# Side-chain replacements in a minibinder for ATP synthase subunit delta

The surface this binder covered on bacterial ATP synthase subunit delta was almost entirely helical, with leucines and aromatic residues lying among arginines, lysines and a few acidic side chains. The binder, 70 residues long, met it with two helices of its own. All structures and binding effects described here were computed, and none was measured in a laboratory.

Target sequence: MSTLRASNRYAKALLDLARERQALDVIKSNCDSLLSVLKESRDFRVFLKSPVIKPEQKLKTLENVFAAQLDPLMNLFLSLLVKHGREAHLEDVLEKYTSLYLAEKKVVRARVASASILNPEQVNQLLDLLKSPETSDVQLEQVVDENLIGGFVLRVEDRQIDASVSSALSKLEREFDKNLYIADF

Starting binder: SEEVDEFISRFIKELLRRMRDFEEKHGDKGSRDVEAELLDEYLTHLEGGGDPSIKDELLNQFDAFLAANA

In silico complex, binder last:
């Protein structure tokens, strides 16, 4: 708990300053790039967590690899993390920034799995359903799962669905069945 | 506590703001080391139950360092 909580402090500070500098999107893009490297490179994860590599060497390596690709604010932030001994938690910090960023932008992430690819009208109906006064944009990932018998399975970031959204999803599911029935003629 | 976390987060933000502004004009002139030392001092102070208002003194010290190296 304490490790995650400490990461939240750093992420919030970065987000608040990025907001003031109108750099929320740029810093988010930098987070995506760093997270991609963390996901793809075991050596990078080991490097960050190493207790043997001195902070000065970690900073030189990060500068050599990333400095030209990252916003100056992100580079300063990485330096702060390393000098304070928090670089091992970089992934947690970047994930927290992403979570705060999405809440700031009121973006909902969702995944829909269906037996066959949904037509554009069905996709638009799902997007419209997930939009609300509390949600300004929807990022929808579509997956075809041939093992599904019919209908669809919608997964939204689990902490963002409420009773009104659940009711609307049930109504929309009935509309899909009606549309599919007509189309299958 | 949540209140202490907010004090820390605000301090980190203030350090980053000053660094961003300084380095944009002057580059890194040892200010990243000073920034890290001030953050360590603030965290140690708050963990010891100290008054969060020490933030003003620490930021004044940082401002003096930056002015001397501008």
């Amino acid at each position: 708990m304490s490790t995650l909580r400490a990461s939240n402090r750093y992420a919030k500070a970065l987000l608040d300053l990025a907001r003031e500098r109108q750099a929320l999107d740029v810093i988010k893009s930098n987070c995506d790039s760093l997270l991609s490297v963390l996901k793809e490179s075991r050596d990078f994860r080991v490097f960050l967590k190493s207790p043997v590599i001195k902070p000065e060497q970690k900073l030189k390596t990060l500068e050599n690899v990333f400095a030209a690709q990252l916003d100056p604010l992100m580079n300063l932030f990485l330096s702060l993390l390393v000098k304070h001994g928090r670089e091992a938690h970089l992934e947690d910090v970047l994930e927290k920034y992403t979570s705060l960023y999405l809440a700031e932008k009121k973006v909902v992430r969702a995944r829909v799995a269906s037996a066959s690819i949904l037509n554009p009208e069905q996709v638009n109906q799902l997007l419209d359903l997930l939009k609300s006064p509390e949600t300004s944009d929807v990022q929808l990932e579509q997956v075809v799962d041939e093992n599904l018998i019919g209908g669809f399975v919608l997964r939204v970031e689990d902490r963002q669905i409420d009773a009104s959204v659940s009711s609307a999803l049930s109504k929309l599911e009935r509309e899909f069945d009606k549309n599919l029935y007509i189309a299958d003629f | 506590s949540e209140e202490v976390d907010e004090f820390i987060s605000r301090f980190i933000k203030e350090l980053l703001r000053r660094m961003r502004d300084f380095e944009e004009k002057h580059g890194d002139k040892g200010s990243r080391d000073v920034e890290a030392e001030l953050l360590d001092e603030y965290l140690t102070h708050l963990e010891g139950g100290g008054d969060p208002s020490i933030k003003d003194e620490l930021l004044n010290q940082f401002d003096a360092f930056l002015a001397a190296n501008a």

Each mutant made one replacement in the template, meaning the best design up to that point, and was compared with it.

1. I12E was predicted to reduce affinity sharply compared with the starting template. In the binder's first helix, I12 had rested against the target's Y10 and A13. With glutamate there, the binder could not be placed reliably, probably because burying a charge in this nonpolar spot was costly.

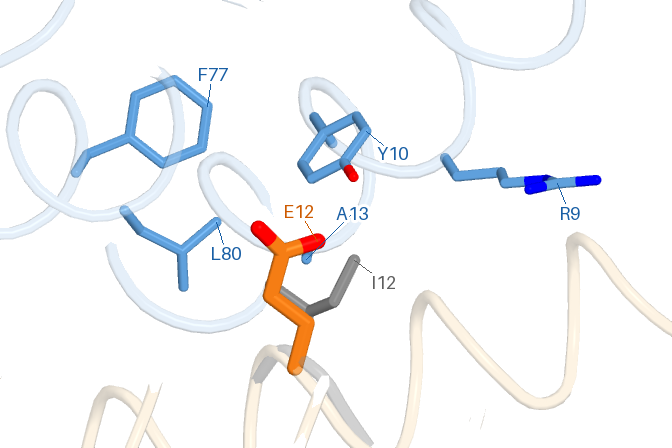
I12E beside target residues Y10, A13, F77 and L80, with the old side chain in gray, the new one in orange and the target's residues in blue. Dashes in these pictures mark polar contacts in a single prediction; a bond that most other predictions lack is treated as absent in the text.

2. With R17Y, modelled binding got much worse. The first-helix arginine had touched the target's L17 and formed a salt bridge with its E20. Tyrosine lay against the target's L17 and R21 and removed a positive charge near the latter, but that apparently did not repay the lost salt bridge.

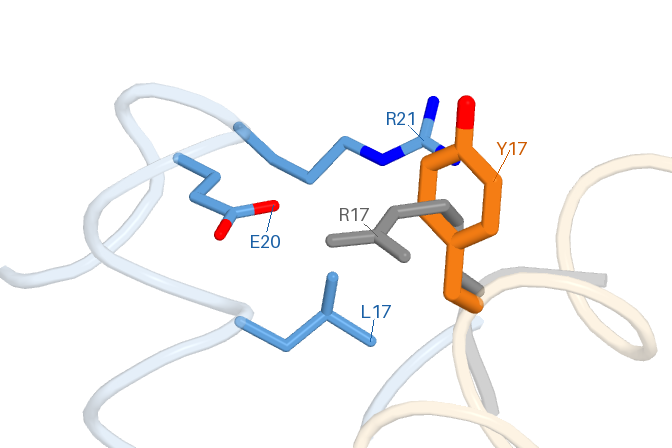
R17Y with target residues L17, E20 and R21.

3. The computed outcome of K13F was an improvement, and this mutant became the template. Phenylalanine kept lysine's contacts with the target's A13, D16 and L17 while giving up a salt bridge to its E20. A hydrophobic side chain plausibly suited the alanine and leucine well enough to outweigh that loss.

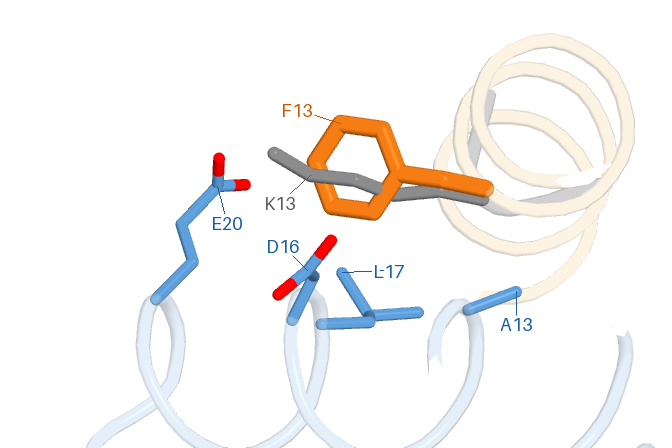
K13F with target residues A13, D16, L17 and E20.

4. The predicted effect of I8Y on target engagement was a large reduction. Like isoleucine, tyrosine leaned on the target's R9, and it added hydrogen bonds to the target's Y10 and H84. Those gains do not explain the result, though the bulky ring may have disturbed the fit of the first helix.

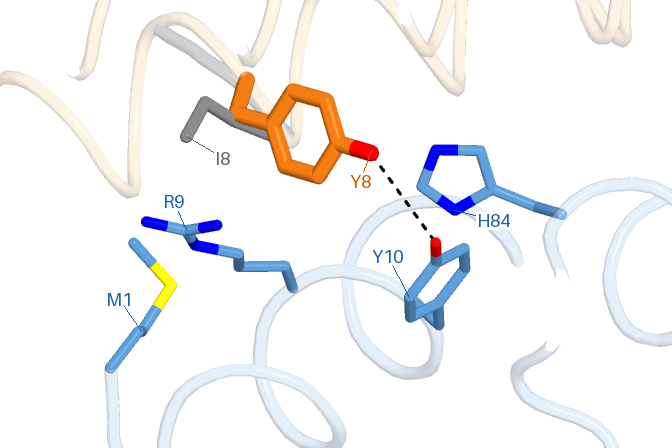
I8Y with target residues R9, Y10 and H84.

5. The L16R form was expected to grip the target far less tightly. Leucine had reached from the first helix into a hydrophobic cluster formed by the target's A13, L76, F77 and L80. Arginine yielded no trustworthy bound structure, which suggested that the cluster could not accommodate a long, charged side chain.

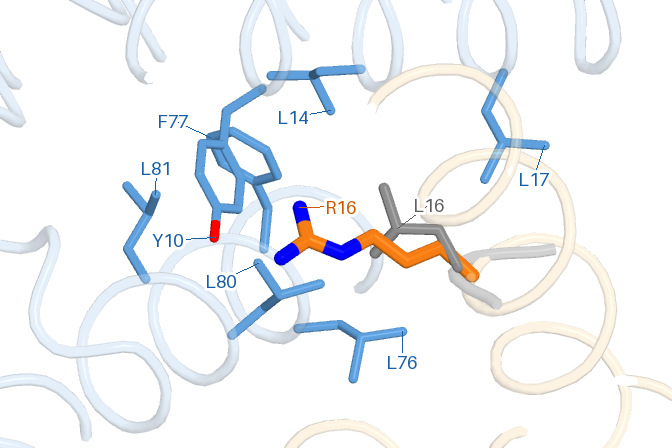
L16R with target residues L76, F77 and L80.

6. The short version for M19Y was much worse predicted binding. Methionine had lain against the target's L76, whereas the tyrosine mutant had no dependable placement. A rigid ring may not have fitted where a flexible chain did.

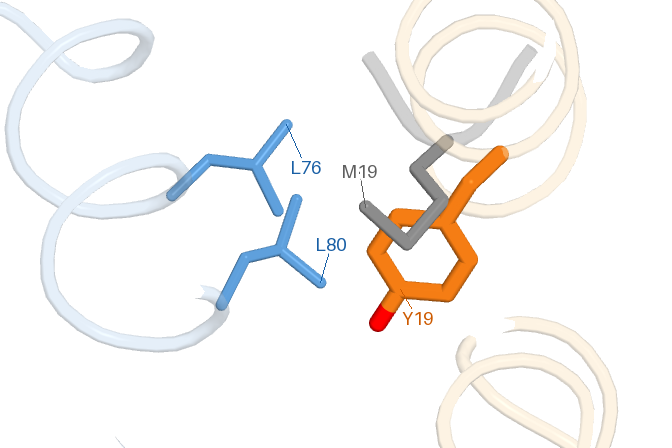
M19Y with target residues L76 and L80.

7. L43E was predicted to enhance affinity, and it joined K13F in the template. Leucine at this second-helix position had made no lasting contact with the target. Glutamate formed salt bridges with the target's R9 and R86 and a hydrogen bond with its H84, while the binder's E47 also paired with R9. Matching a basic patch with negative charge was the likely benefit.

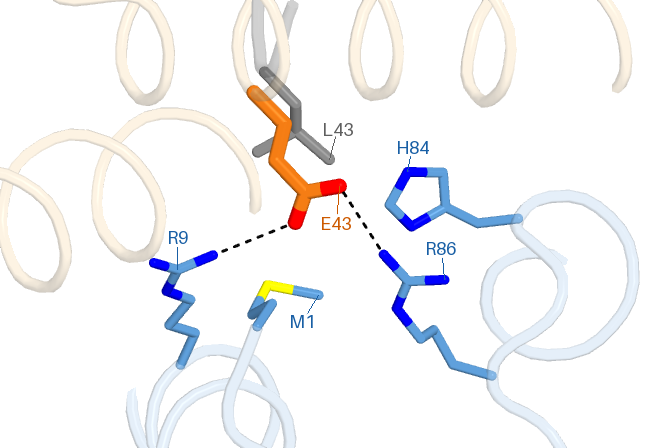
L43E with target residues R9, H84 and R86.

8. For M19K, computed binding stayed about where it was, so the template kept methionine. Lysine maintained the contact with the target's L76, presumably because its flexible hydrocarbon stem could stand in for methionine in a way that tyrosine's ring could not.

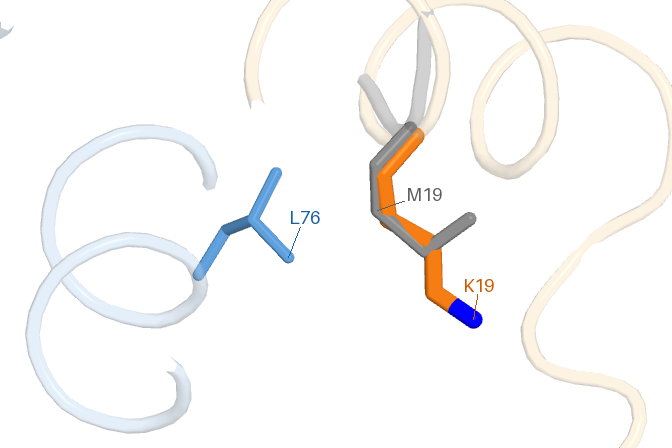
M19K with target residue L76.

9. The modelled outcome of E23W was essentially no change. Glutamate had only grazed the target's L76. Tryptophan settled against the target's P72, but the binder's R20 lost its own contact with that proline, so gains and losses may have cancelled.

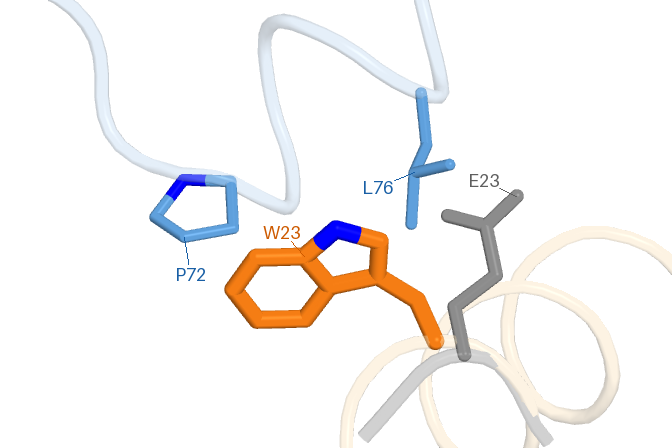
E23W with target residues P72 and L76.

10. After R32L, predicted engagement was comparable to the template's. The second-helix arginine had stretched along the target's L76, S79 and K83. Leucine retained the latter two contacts, suggesting that neither arginine's charge nor its full reach was needed.

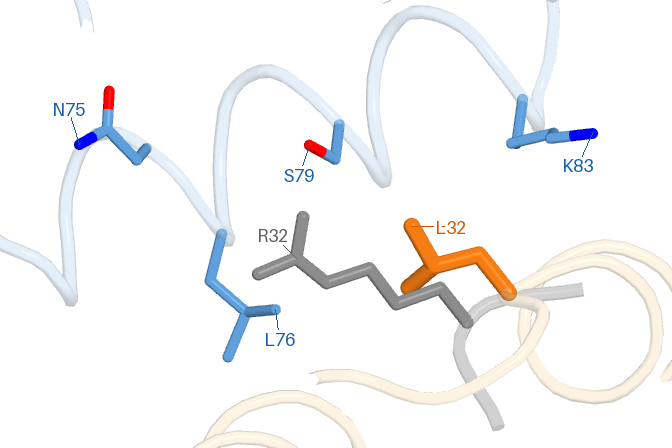
R32L with target residues L76, S79 and K83.

11. The I8L form was expected to hold the target about as tightly as the template did. Leucine took over isoleucine's contact with the target's R9, although the binder's E47 lost its salt bridge to that arginine. Set beside I8Y, this pointed to a preference for a medium-sized aliphatic side chain.

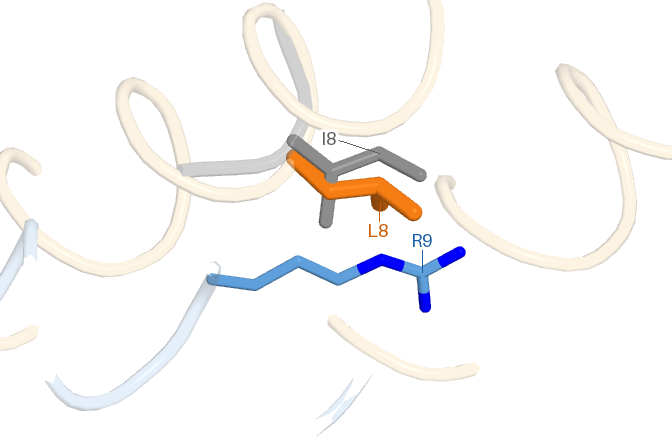
I8L with target residue R9.

12. For R32E, the prediction in brief was little change. Arginine's packing against the target's L76, S79 and K83 gave way to a backbone hydrogen bond with K83, which also gained a salt bridge from the binder's E35. Position 32 thus appeared to accept positive, neutral and negative side chains, and the template kept arginine.

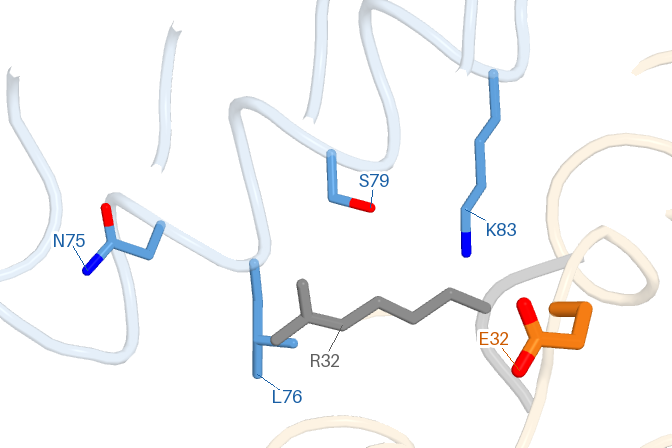
R32E with target residues L76, S79 and K83.

13. E43Y was predicted to weaken affinity greatly. Tyrosine touched the target's R9 and H84 and hydrogen-bonded to R9, but glutamate's salt bridges to R9 and R86 were gone. Since leucine and tyrosine both trailed glutamate, the negative charge seemed to matter more than filling the space.

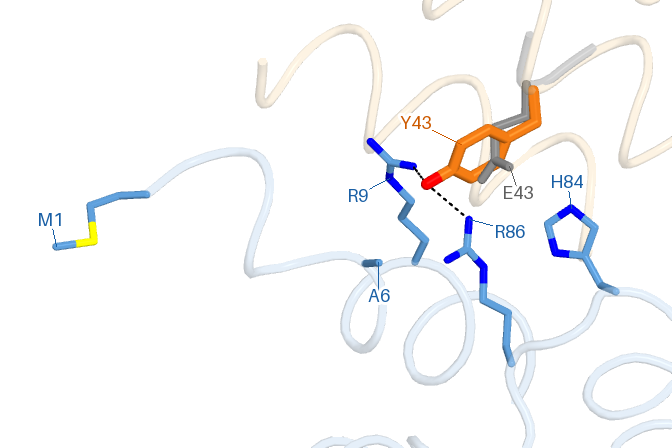
E43Y with target residues R9, H84 and R86.

14. When it came to R20W, modelled binding got worse. The first-helix arginine had touched the target's P72, and tryptophan spread further, onto its R21, L73 and L76. However, the binder's E43 lost its bonds to the target's R9 and H84, so the added packing may have come at the expense of interactions elsewhere.

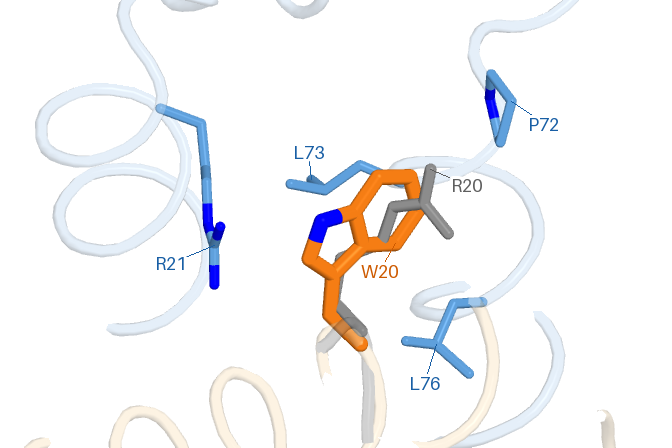
R20W with target residues R21, P72, L73 and L76.

15. The computed result of F13M was no real change, and phenylalanine stayed. Methionine covered the same target residues, A13, D16 and L17. The advantage over lysine therefore probably came from hydrophobic character, with no need for an aromatic ring.

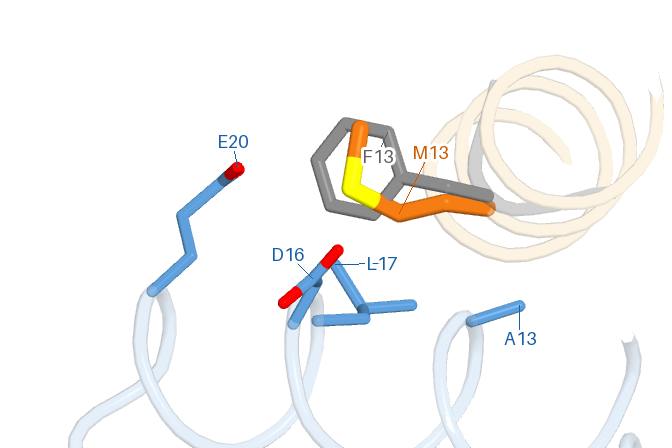
F13M with target residues A13, D16 and L17.

16. E35F left predicted target engagement roughly level with the template's. From the second helix, both glutamate and phenylalanine rested on the target's L80, so a larger, greasier side chain brought no evident benefit.

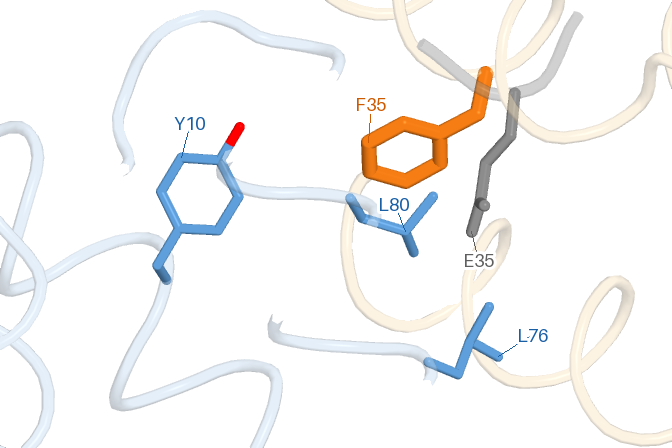
E35F with target residues Y10, L76 and L80.

17. The E35A form was expected to grip the target more tightly, and it became the template. Alanine scarcely reached the target's L80, which glutamate had contacted, but the binder's M19 now met that leucine and its D33 packed against the target's K83. A small residue may have let its neighbors settle closer. The contacts leave this uncertain, since M19 had also reached L80 in the E35F mutant.

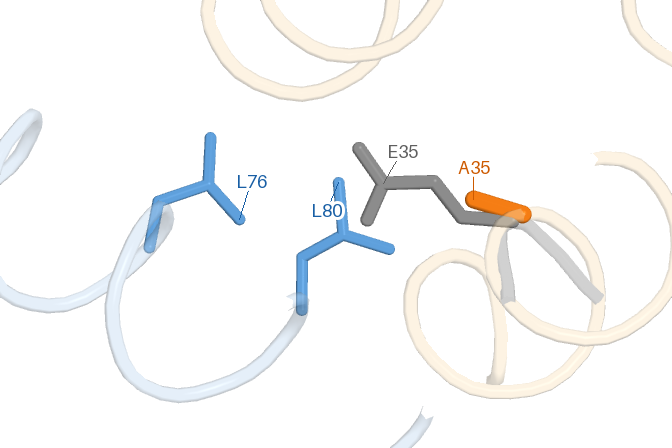
E35A with target residues L76 and L80.

18. The short version for S9I was far poorer predicted binding, so serine stayed. From the first helix, it had hydrogen-bonded to the target's backbone at R9 and A13. Isoleucine lay against the target's R9 and Y10 without those bonds, and the binder's D5 lost its salt bridge to R9. This close approach seemed to call for a small, polar side chain.

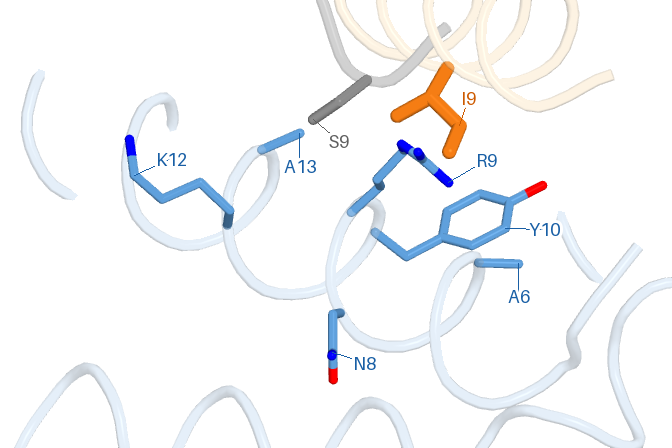
S9I with target residues R9, Y10 and A13.

The best design overall was mutant 17, which combined K13F, L43E and E35A. It was predicted to bind far better than the starting design, and its interface was modelled with confidence.

Final binder: SEEVDEFISRFIFELLRRMRDFEEKHGDKGSRDVAAELLDEYETHLEGGGDPSIKDELLNQFDAFLAANA

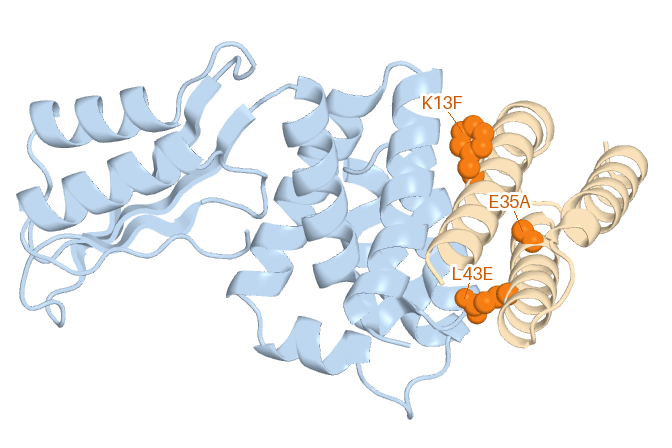
The whole final complex, with the target in pale blue, the binder in pale orange and the side chains changed by K13F, E35A and L43E as orange spheres.

For this target, the predictions favored a first helix with a hydrophobic face: I12 against the target's Y10 and A13, L16 against its L76, F77 and L80, and phenylalanine or methionine at position 13 against its A13 and L17. Around that face they preferred isoleucine or leucine at binder position 8, a flexible methionine or lysine at 19, and a small alanine at 35 in the second helix. The favored polar anchors were the binder's S9 at the target's backbone, its R17 opposite the target's E20, and its E43 at the patch formed by the target's R9, H84 and R86.

Binder positions 23 and 32 tolerated the replacements tried. The predictions argued against charge at 12 or 16, bulky aromatic rings at 8, 19 or 20, and trading the polar anchors at 9, 17 or 43 for extra packing.